Mutating a nanobody against a Streptomyces response regulator

A threonine at the end of a helix is the landmark of this site, with several of the starting nanobody's hydrophobic side chains gathered around it. It belongs to the target, a response regulator transcription factor from Streptomyces, and nearby lie leucines, polar side chains and a cluster of charges.

Target sequence: MTPGDPAGIENLTRREREVLLLIETGATNRLISQTLGISERTVKAHFASIMKKTGVTSRSQAAVFACELPPDTTKGDLTRPSVRS

Starting nanobody: QVQLQESGGGLVQAGGSLRLSCATSTHLSNILVVAWFRQAPGKEREFVAVLLVSSGNADYANSVKNRFTISRDNAKNTVYLQMNSLKPEDTAVYYCAAVGITYPGGERIVTRNWGQGTQVTVSS

Predicted starting complex, target first:
Amino acid sequence: MTPGDPAGIENLTRREREVLLLIETGATNRLISQTLGISERTVKAHFASIMKKTGVTSRSQAAVFACELPPDTTKGDLTRPSVRS
Amino acid sequence: QVQLQESGGGLVQAGGSLRLSCATSTHLSNILVVAWFRQAPGKEREFVAVLLVSSGNADYANSVKNRFTISRDNAKNTVYLQMNSLKPEDTAVYYCAAVGITYPGGERIVTRNWGQGTQVTVSS
């Protein structure tokens, strides 16, 4: 149902996970840039990397993909998604 | 752990206004962004607005742009959604969500928390 490959979560860097969580909130690249203190170009690069690693192909798909993540995805040590949260 | 509580929902006629509040259990300086989402029965949750707490800068869904305004009051640890020119299609349960940073044991952890929701019903 959800586009993207949950296994790709394991390959996201800590910064990429932060960007993905902010995409879930609906923040634009400009707002994400301001939130994390990085350039918009850097945000775009992180988003491109997220798409490559997870297989999502749009911002809308990424936002949906993020909603399905386990509650502690920000820790970065999960080996696979939980069946329940 | 951050807790969020929405309030301010209710029944209003089309064209009316409501202001929703999202009270946080922590000082807003510990929160990066607060967002509002809504979900009508049988529909998927949809983005409404998001606020960068430190600056007050915001982004909005196209469907609510120019009608809704997100803001905050740091003294009250509360984020607001002012909803004007309400339409029946704005009827939904409204949720706030917050992304924050905590440093348990010195390690930076980005967290995400949701409120329980407040009902807004717009009659026409």

All structures and outcomes here come from computer modelling, and none from laboratory measurement. Residues are numbered sequentially along each chain, so the nanobody's numbers follow no antibody scheme. Each variant carries one mutation in the binder and is compared with the baseline, the best design so far.

1. The binder's Val50, in CDR2, rests against Ala27 and Leu31 of the target. True or false: Val50→Gln is predicted to favor binding. False; it is expected to disfavor binding strongly. The variant has no reliably modelled position on the target. A longer, polar side chain probably fits poorly against these nonpolar neighbors.

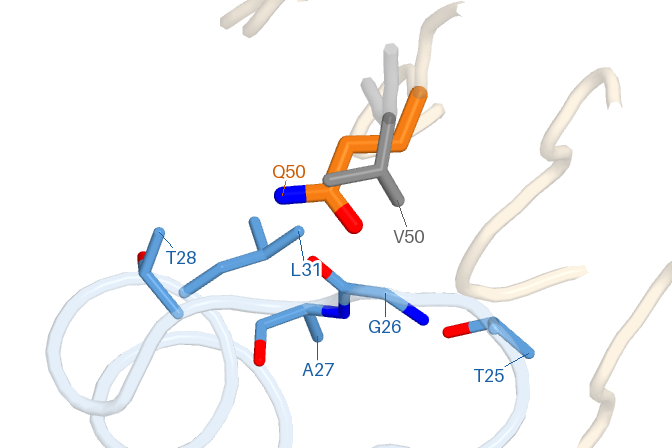
Val50→Gln near the target's Ala27 and Leu31, with the old side chain in gray, the new one in orange and target residues in blue. Dashes in these pictures mark polar contacts in a single prediction; the description keeps to bonds found in a majority of the models.

2. Also in CDR2, Leu52 lies against the target's Leu31, Gln34 and Thr35. Does Leu52→Tyr compromise predicted recognition? Yes, severely. No trustworthy arrangement of the complex emerges, so the reason is uncertain, but the rigid ring may be too bulky for this face of the helix.

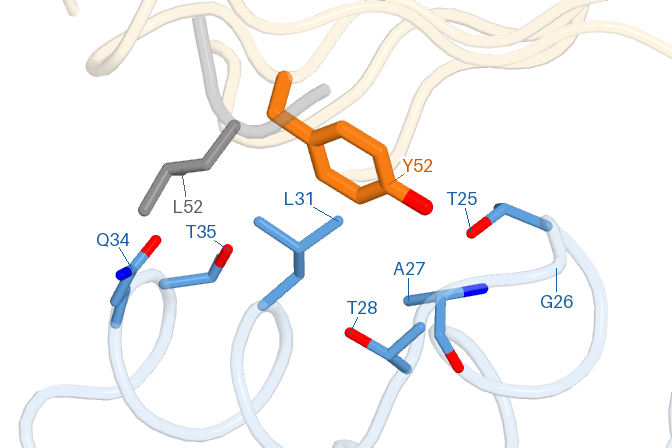
Leu52→Tyr beside the target's Leu31, Gln34 and Thr35.

3. Val50→Tyr puts an aromatic ring where valine meets the target's Ala27 and Leu31. Does this variant hold on more tightly? Seemingly not; its predicted grip loosens greatly, and its placement becomes uncertain. Tyrosine and glutamine are both larger and more polar than valine, and either property could be the trouble.

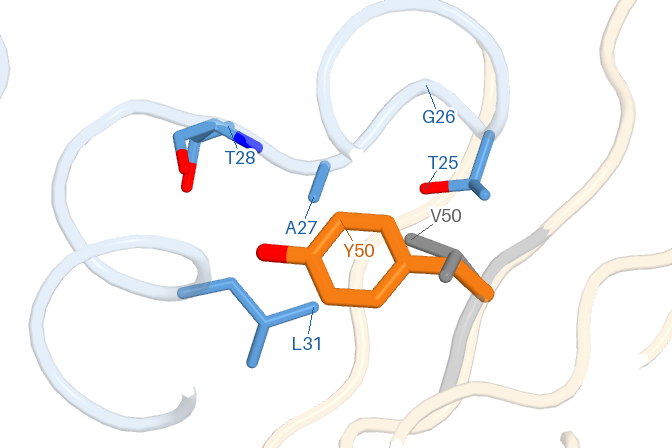
Val50→Tyr, laid onto the baseline's pose, near the target's Ala27 and Leu31.

4. Ala35, in the binder's CDR1, touches the landmark threonine, the target's Thr25. True or false: Ala35→Phe should favor binding in the model. False; predicted binding is far poorer, with no convincing docked structure. The binder's Val33, Phe37 and Phe47 already surround that threonine, which likely leaves no room for another ring.

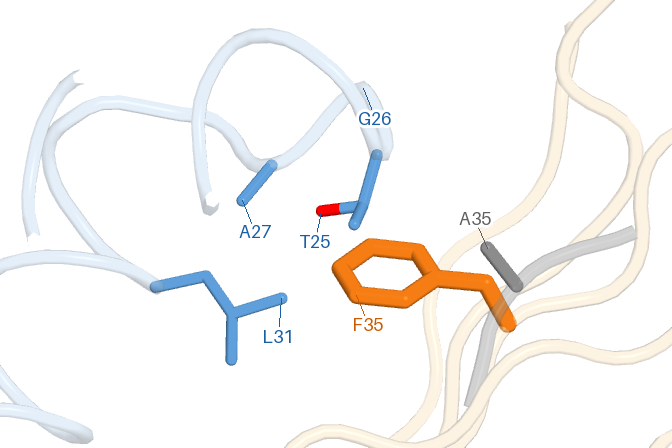
Ala35→Phe with the target's Thr25, Gly26 and Ala27.

5. Leu52→Asp places a short acidic side chain where leucine meets the target's Leu31, Gln34 and Thr35. Does it compromise recognition? No, predicted recognition improves, and this variant becomes the baseline. Asp52 keeps the Leu31 contact and now hydrogen bonds to Thr35, suggesting that this partly polar surface suits a compact acceptor. CDR3 changes may also help: the binder's Val99 reaches the target's Leu21, Thr111 meets Asp72, and Arg108 forms a backbone hydrogen bond with Arg14. The binder's Asp59 loses its bond to the backbone of the target's Thr28.

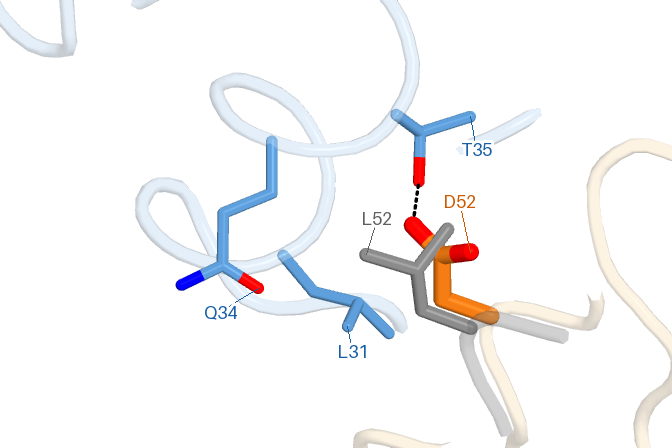
Leu52→Asp alongside the target's Leu31, Gln34 and Thr35.

6. Asp59, in CDR2, still hydrogen bonds to the side chain of the target's Thr28. Does the Asp59→Thr variant hold on more tightly? Seemingly not; its computed grip stays similar, and the baseline stands. Thr59 only grazes Thr28, while the binder's Ile109 gains contact with the target's Asp72 and Val99 leaves Leu21. The lost hydrogen bond appears dispensable.

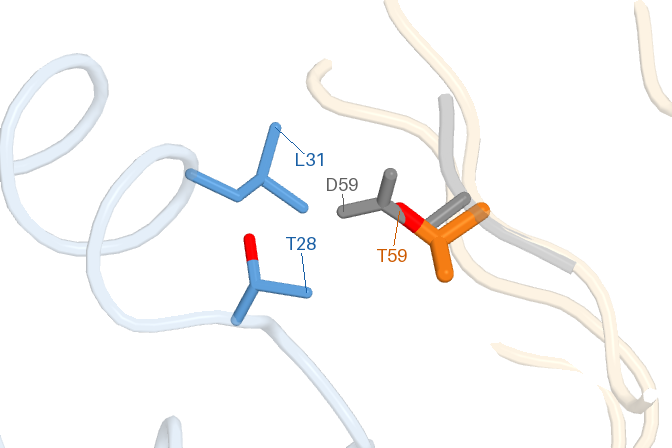
Asp59→Thr near the target's Thr28 and Leu31.

7. In CDR3, Ile109 leans on Thr74 in a loop of the target. True or false: Ile109→Asn is expected to favor binding. False; predicted binding is essentially unaffected. Asn109 merely brushes the target's Arg14, Asp72 and Thr74, so the isoleucine's hydrophobic contact probably contributes little.

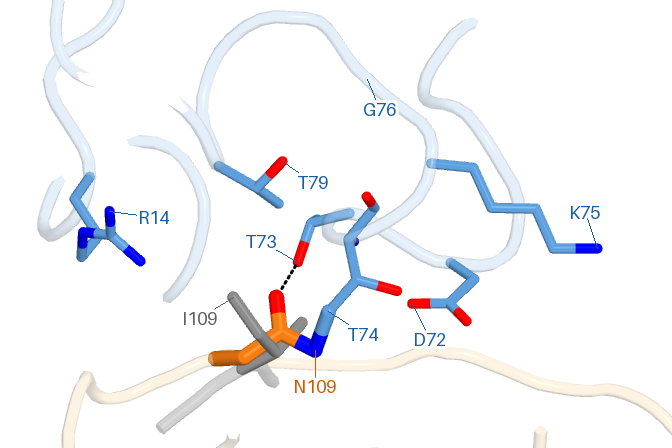
Ile109→Asn with the target's Arg14, Asp72 and Thr74.

8. Ile109→Gln replaces that same contact with the target's Thr74 with a longer amide side chain. Does it compromise recognition? Yes, modelled recognition suffers. Gln109 skims the target's Asp72, Thr73 and Thr74. The binder's Thr111 leaves the target's Asp72, and Arg112 loses its backbone hydrogen bond with Pro71. Since asparagine is tolerated, the extra length may be what unsettles these neighbors.

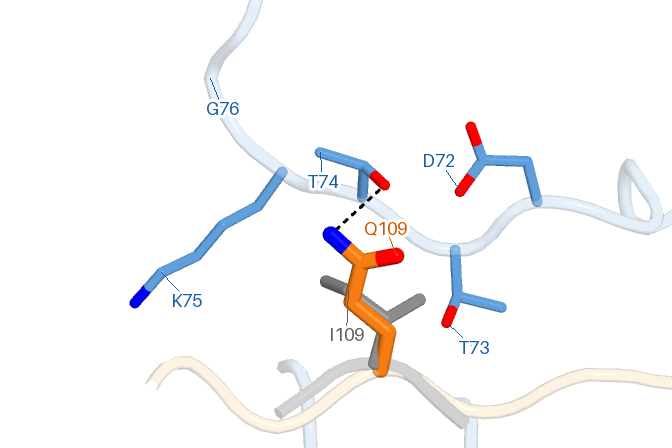
Ile109→Gln beside the target's Asp72, Thr73 and Thr74.

9. Next along CDR3, Val110 sits against the target's Glu18. Does the Val110→His variant hold on more tightly? Seemingly not; the predicted grip is much looser. His110 hydrogen bonds to Glu18 and touches Leu21, and the binder's Asp59 regains its bond to the target's Thr28 backbone. However, the binder's Asp52, Arg108 and Thr111 lose their contacts with the target's Leu31, Arg14 and Asp72, respectively. Accommodating a polar ring here may cost more than its hydrogen bond returns.

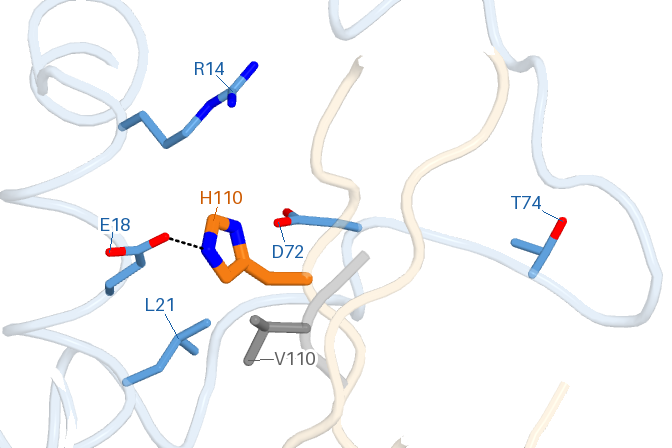
Val110→His near the target's Glu18 and Leu21.

10. Asp59→Gln lengthens and neutralizes the side chain that hydrogen bonds to the target's Thr28. True or false: the model should favor its binding over the baseline's. False; predicted binding is about the same. Gln59 bonds to both the side chain and backbone of Thr28 and touches Leu31, while the binder's Glu107 meets the target's Arg14. The added contacts bring no clear benefit, again suggesting a permissive position.

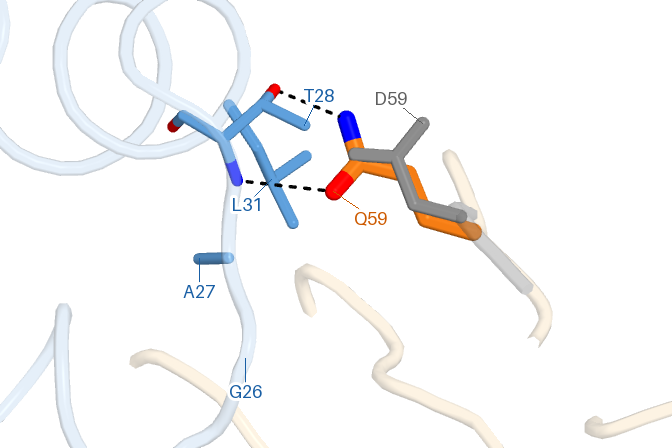
Asp59→Gln with the target's Thr28 and Leu31.

11. Asn57, in CDR2, hydrogen bonds to the target's Gln34. Does Asn57→Arg compromise recognition? No, predicted recognition is about level, and the baseline is kept. Arg57 preserves the bond and also lies against Gln34, while the binder's Val99 slips off the target's Leu21. This spot is probably open enough to accept a long, charged side chain.

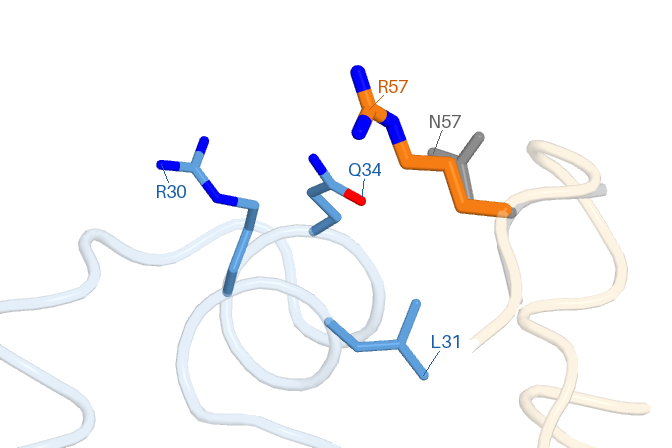
Asn57→Arg near the target's Arg30, Leu31 and Gln34.

12. In CDR1, Leu32 rests on the target's Thr35. Does the Leu32→Tyr variant hold on more tightly? Seemingly not; its predicted grip weakens sharply. The model cannot place the binder with confidence, leaving no new contacts to interpret. Tyrosine may be too large for the space the leucine fills.

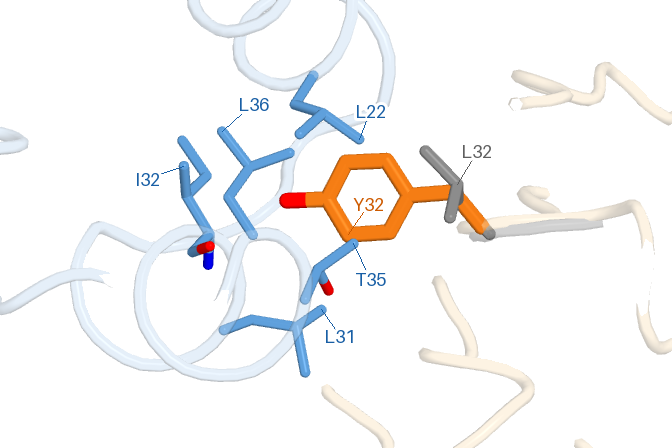
Leu32→Tyr, laid onto the baseline's pose, near the target's Leu22, Thr35 and Leu36.

13. Ile109→Val trims one carbon from the side chain touching the target's Thr74. True or false: this is predicted to favor binding. False; binding is expected to stay much the same. Val109 settles against the target's Thr73 instead. Together with asparagine, it suggests that compact side chains are acceptable here, polar or not.

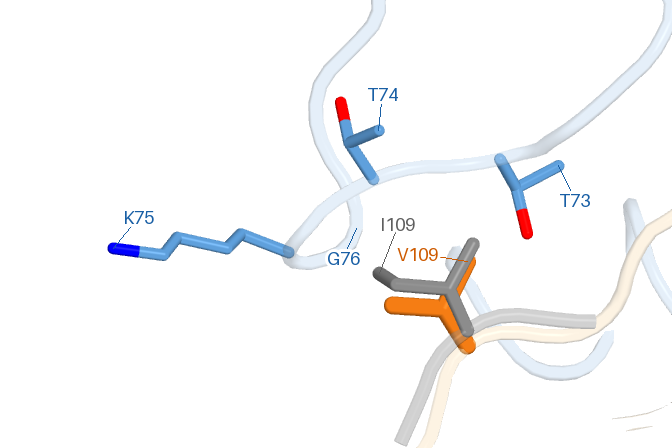
Ile109→Val beside the target's Thr73 and Thr74.

14. Val110→Phe puts a nonpolar ring where valine meets the target's Glu18. Does it compromise recognition? No, computed recognition improves, and this variant, which retains Asp52, becomes the baseline. Phe110 keeps the Glu18 contact, reaches the target's Leu36 and Thr73, and makes a backbone-to-backbone hydrogen bond with Thr73. The binder's Glu107 gains contact with the target's Arg14, while Thr111 leaves Asp72. The ring plausibly fills hydrophobic space between the helices and the loop that valine is too short to reach.

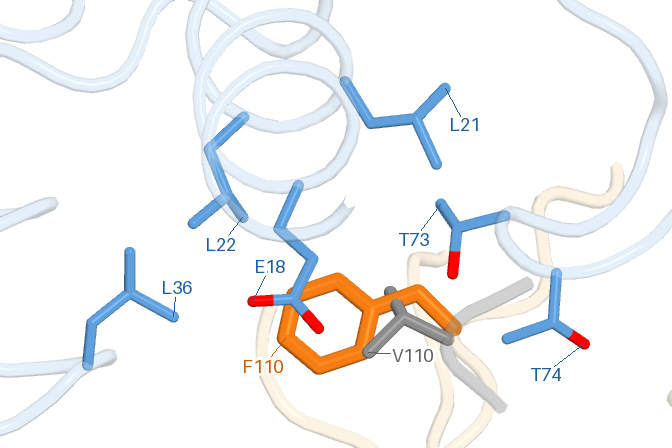
Val110→Phe among the target's Glu18, Leu36 and Thr73.

15. Thr111, in CDR3, makes only glancing contact with the target's Pro71. Does the Thr111→Tyr variant hold on more tightly? Seemingly not; its modelled grip is far weaker. Tyr111 likewise just grazes Pro71, so the contacts do not explain the loss.

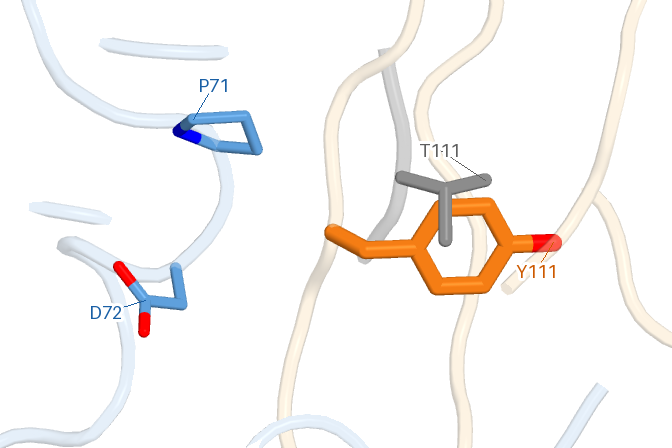
Thr111→Tyr near the target's Pro71 and Asp72.

16. Phe110→Tyr adds a hydroxyl to the ring that touches the target's Glu18, Leu36 and Thr73. True or false: this should favor binding in the model. False; it disfavors predicted binding. The binder shifts, and Tyr110 lies against Glu18 and Leu21, giving up Leu36 and Thr73. The binder's Asp52, Val99 and Glu107 lose their contacts with the target's Leu31, Leu22 and Arg14, respectively. As with histidine, a polar group on the ring seems ill suited to this space.

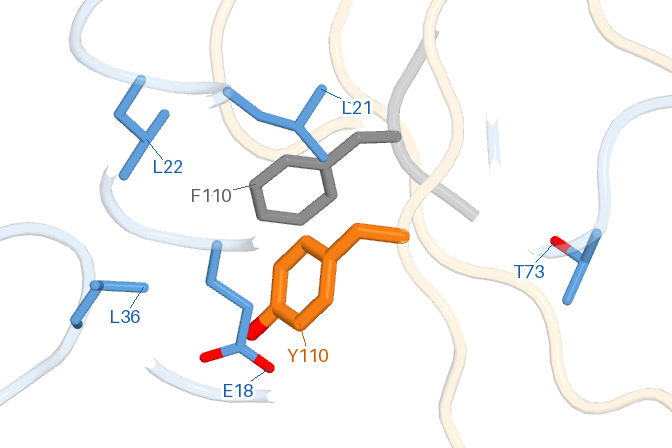
Phe110→Tyr with the target's Glu18, Leu21, Leu36 and Thr73.

17. Val50→Ile adds one carbon to the side chain resting on the target's Ala27 and Leu31. Does it compromise recognition? Yes, predicted recognition declines. Ile50 keeps both contacts and reaches the target's Thr25, but the binder's Phe47 comes away from Thr25 and Asp59 no longer sits snugly against Thr28. Since even a nonpolar enlargement hurts, limited room is the likeliest explanation common to all the mutations here.

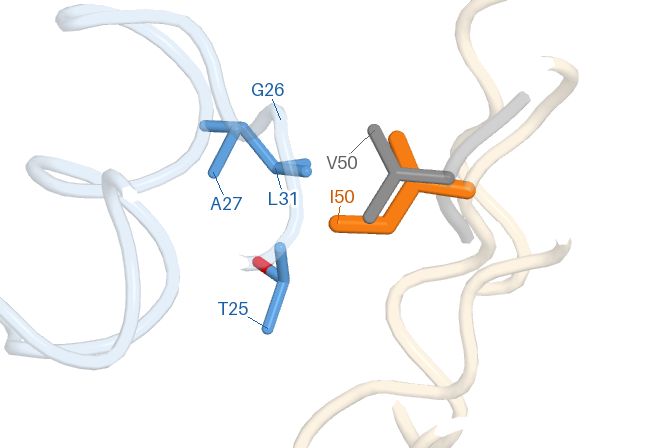
Val50→Ile near the target's Thr25, Ala27 and Leu31.

18. Asn57→Ser shortens the side chain that hydrogen bonds to the target's Gln34. Does this variant hold on more tightly? Seemingly not; its predicted grip stays similar, and the baseline stands. Ser57 makes the bond too, so polar side chains of quite different lengths appear to serve.

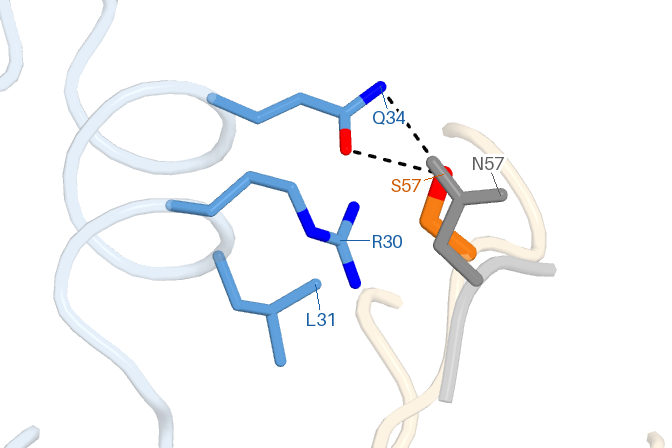
Asn57→Ser beside the target's Arg30, Leu31 and Gln34.

The best design overall carries Leu52→Asp and Val110→Phe. It is predicted to bind far better than the starting nanobody, though confidence in its modelled interface is only moderate.

Final nanobody: QVQLQESGGGLVQAGGSLRLSCATSTHLSNILVVAWFRQAPGKEREFVAVLDVSSGNADYANSVKNRFTISRDNAKNTVYLQMNSLKPEDTAVYYCAAVGITYPGGERIFTRNWGQGTQVTVSS

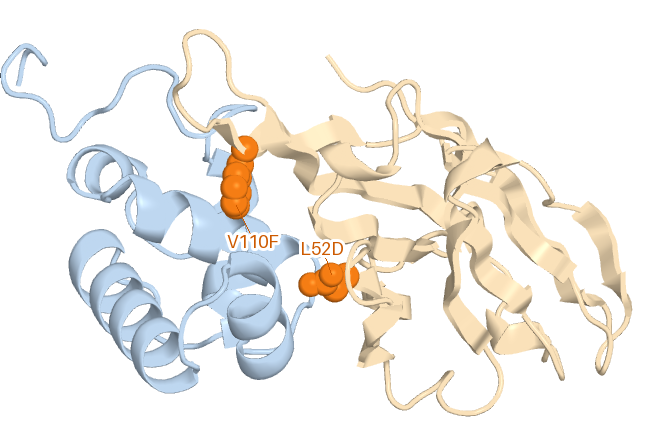
The whole final complex, with the target in pale blue, the binder in pale orange and the side chains that differ from the start as orange spheres.

What does this target want from a binder? The predictions favor a close hydrophobic fit around the target's Thr25, Ala27 and Leu31. The binder's Val33, Ala35, Phe37 and Phe47 surround the threonine, and Val50 covers the other two. Positions 35 and 50 seem to need small side chains, and leucine is preferred to tyrosine at 32. At 52, the model favors a short aspartate that can hydrogen bond to the target's Thr35.

In CDR3, the predictions favor a nonpolar phenylalanine at 110, reaching the target's Leu36 and Thr73. Around it, the binder's Glu107, Arg108 and Arg112 form salt bridges with the target's Arg14, Glu18 and Glu24, respectively, although no variant tests their worth. Positions 57 and 59 accept several polar side chains, and 109 accepts isoleucine, valine or asparagine.

The predictions argue against added bulk at 32, 35, 50, 52 and 111, glutamine at 109, and polar rings at 110. An extra hydrogen bond or contact is no assurance of a predicted gain, especially when neighboring contacts are lost along the way.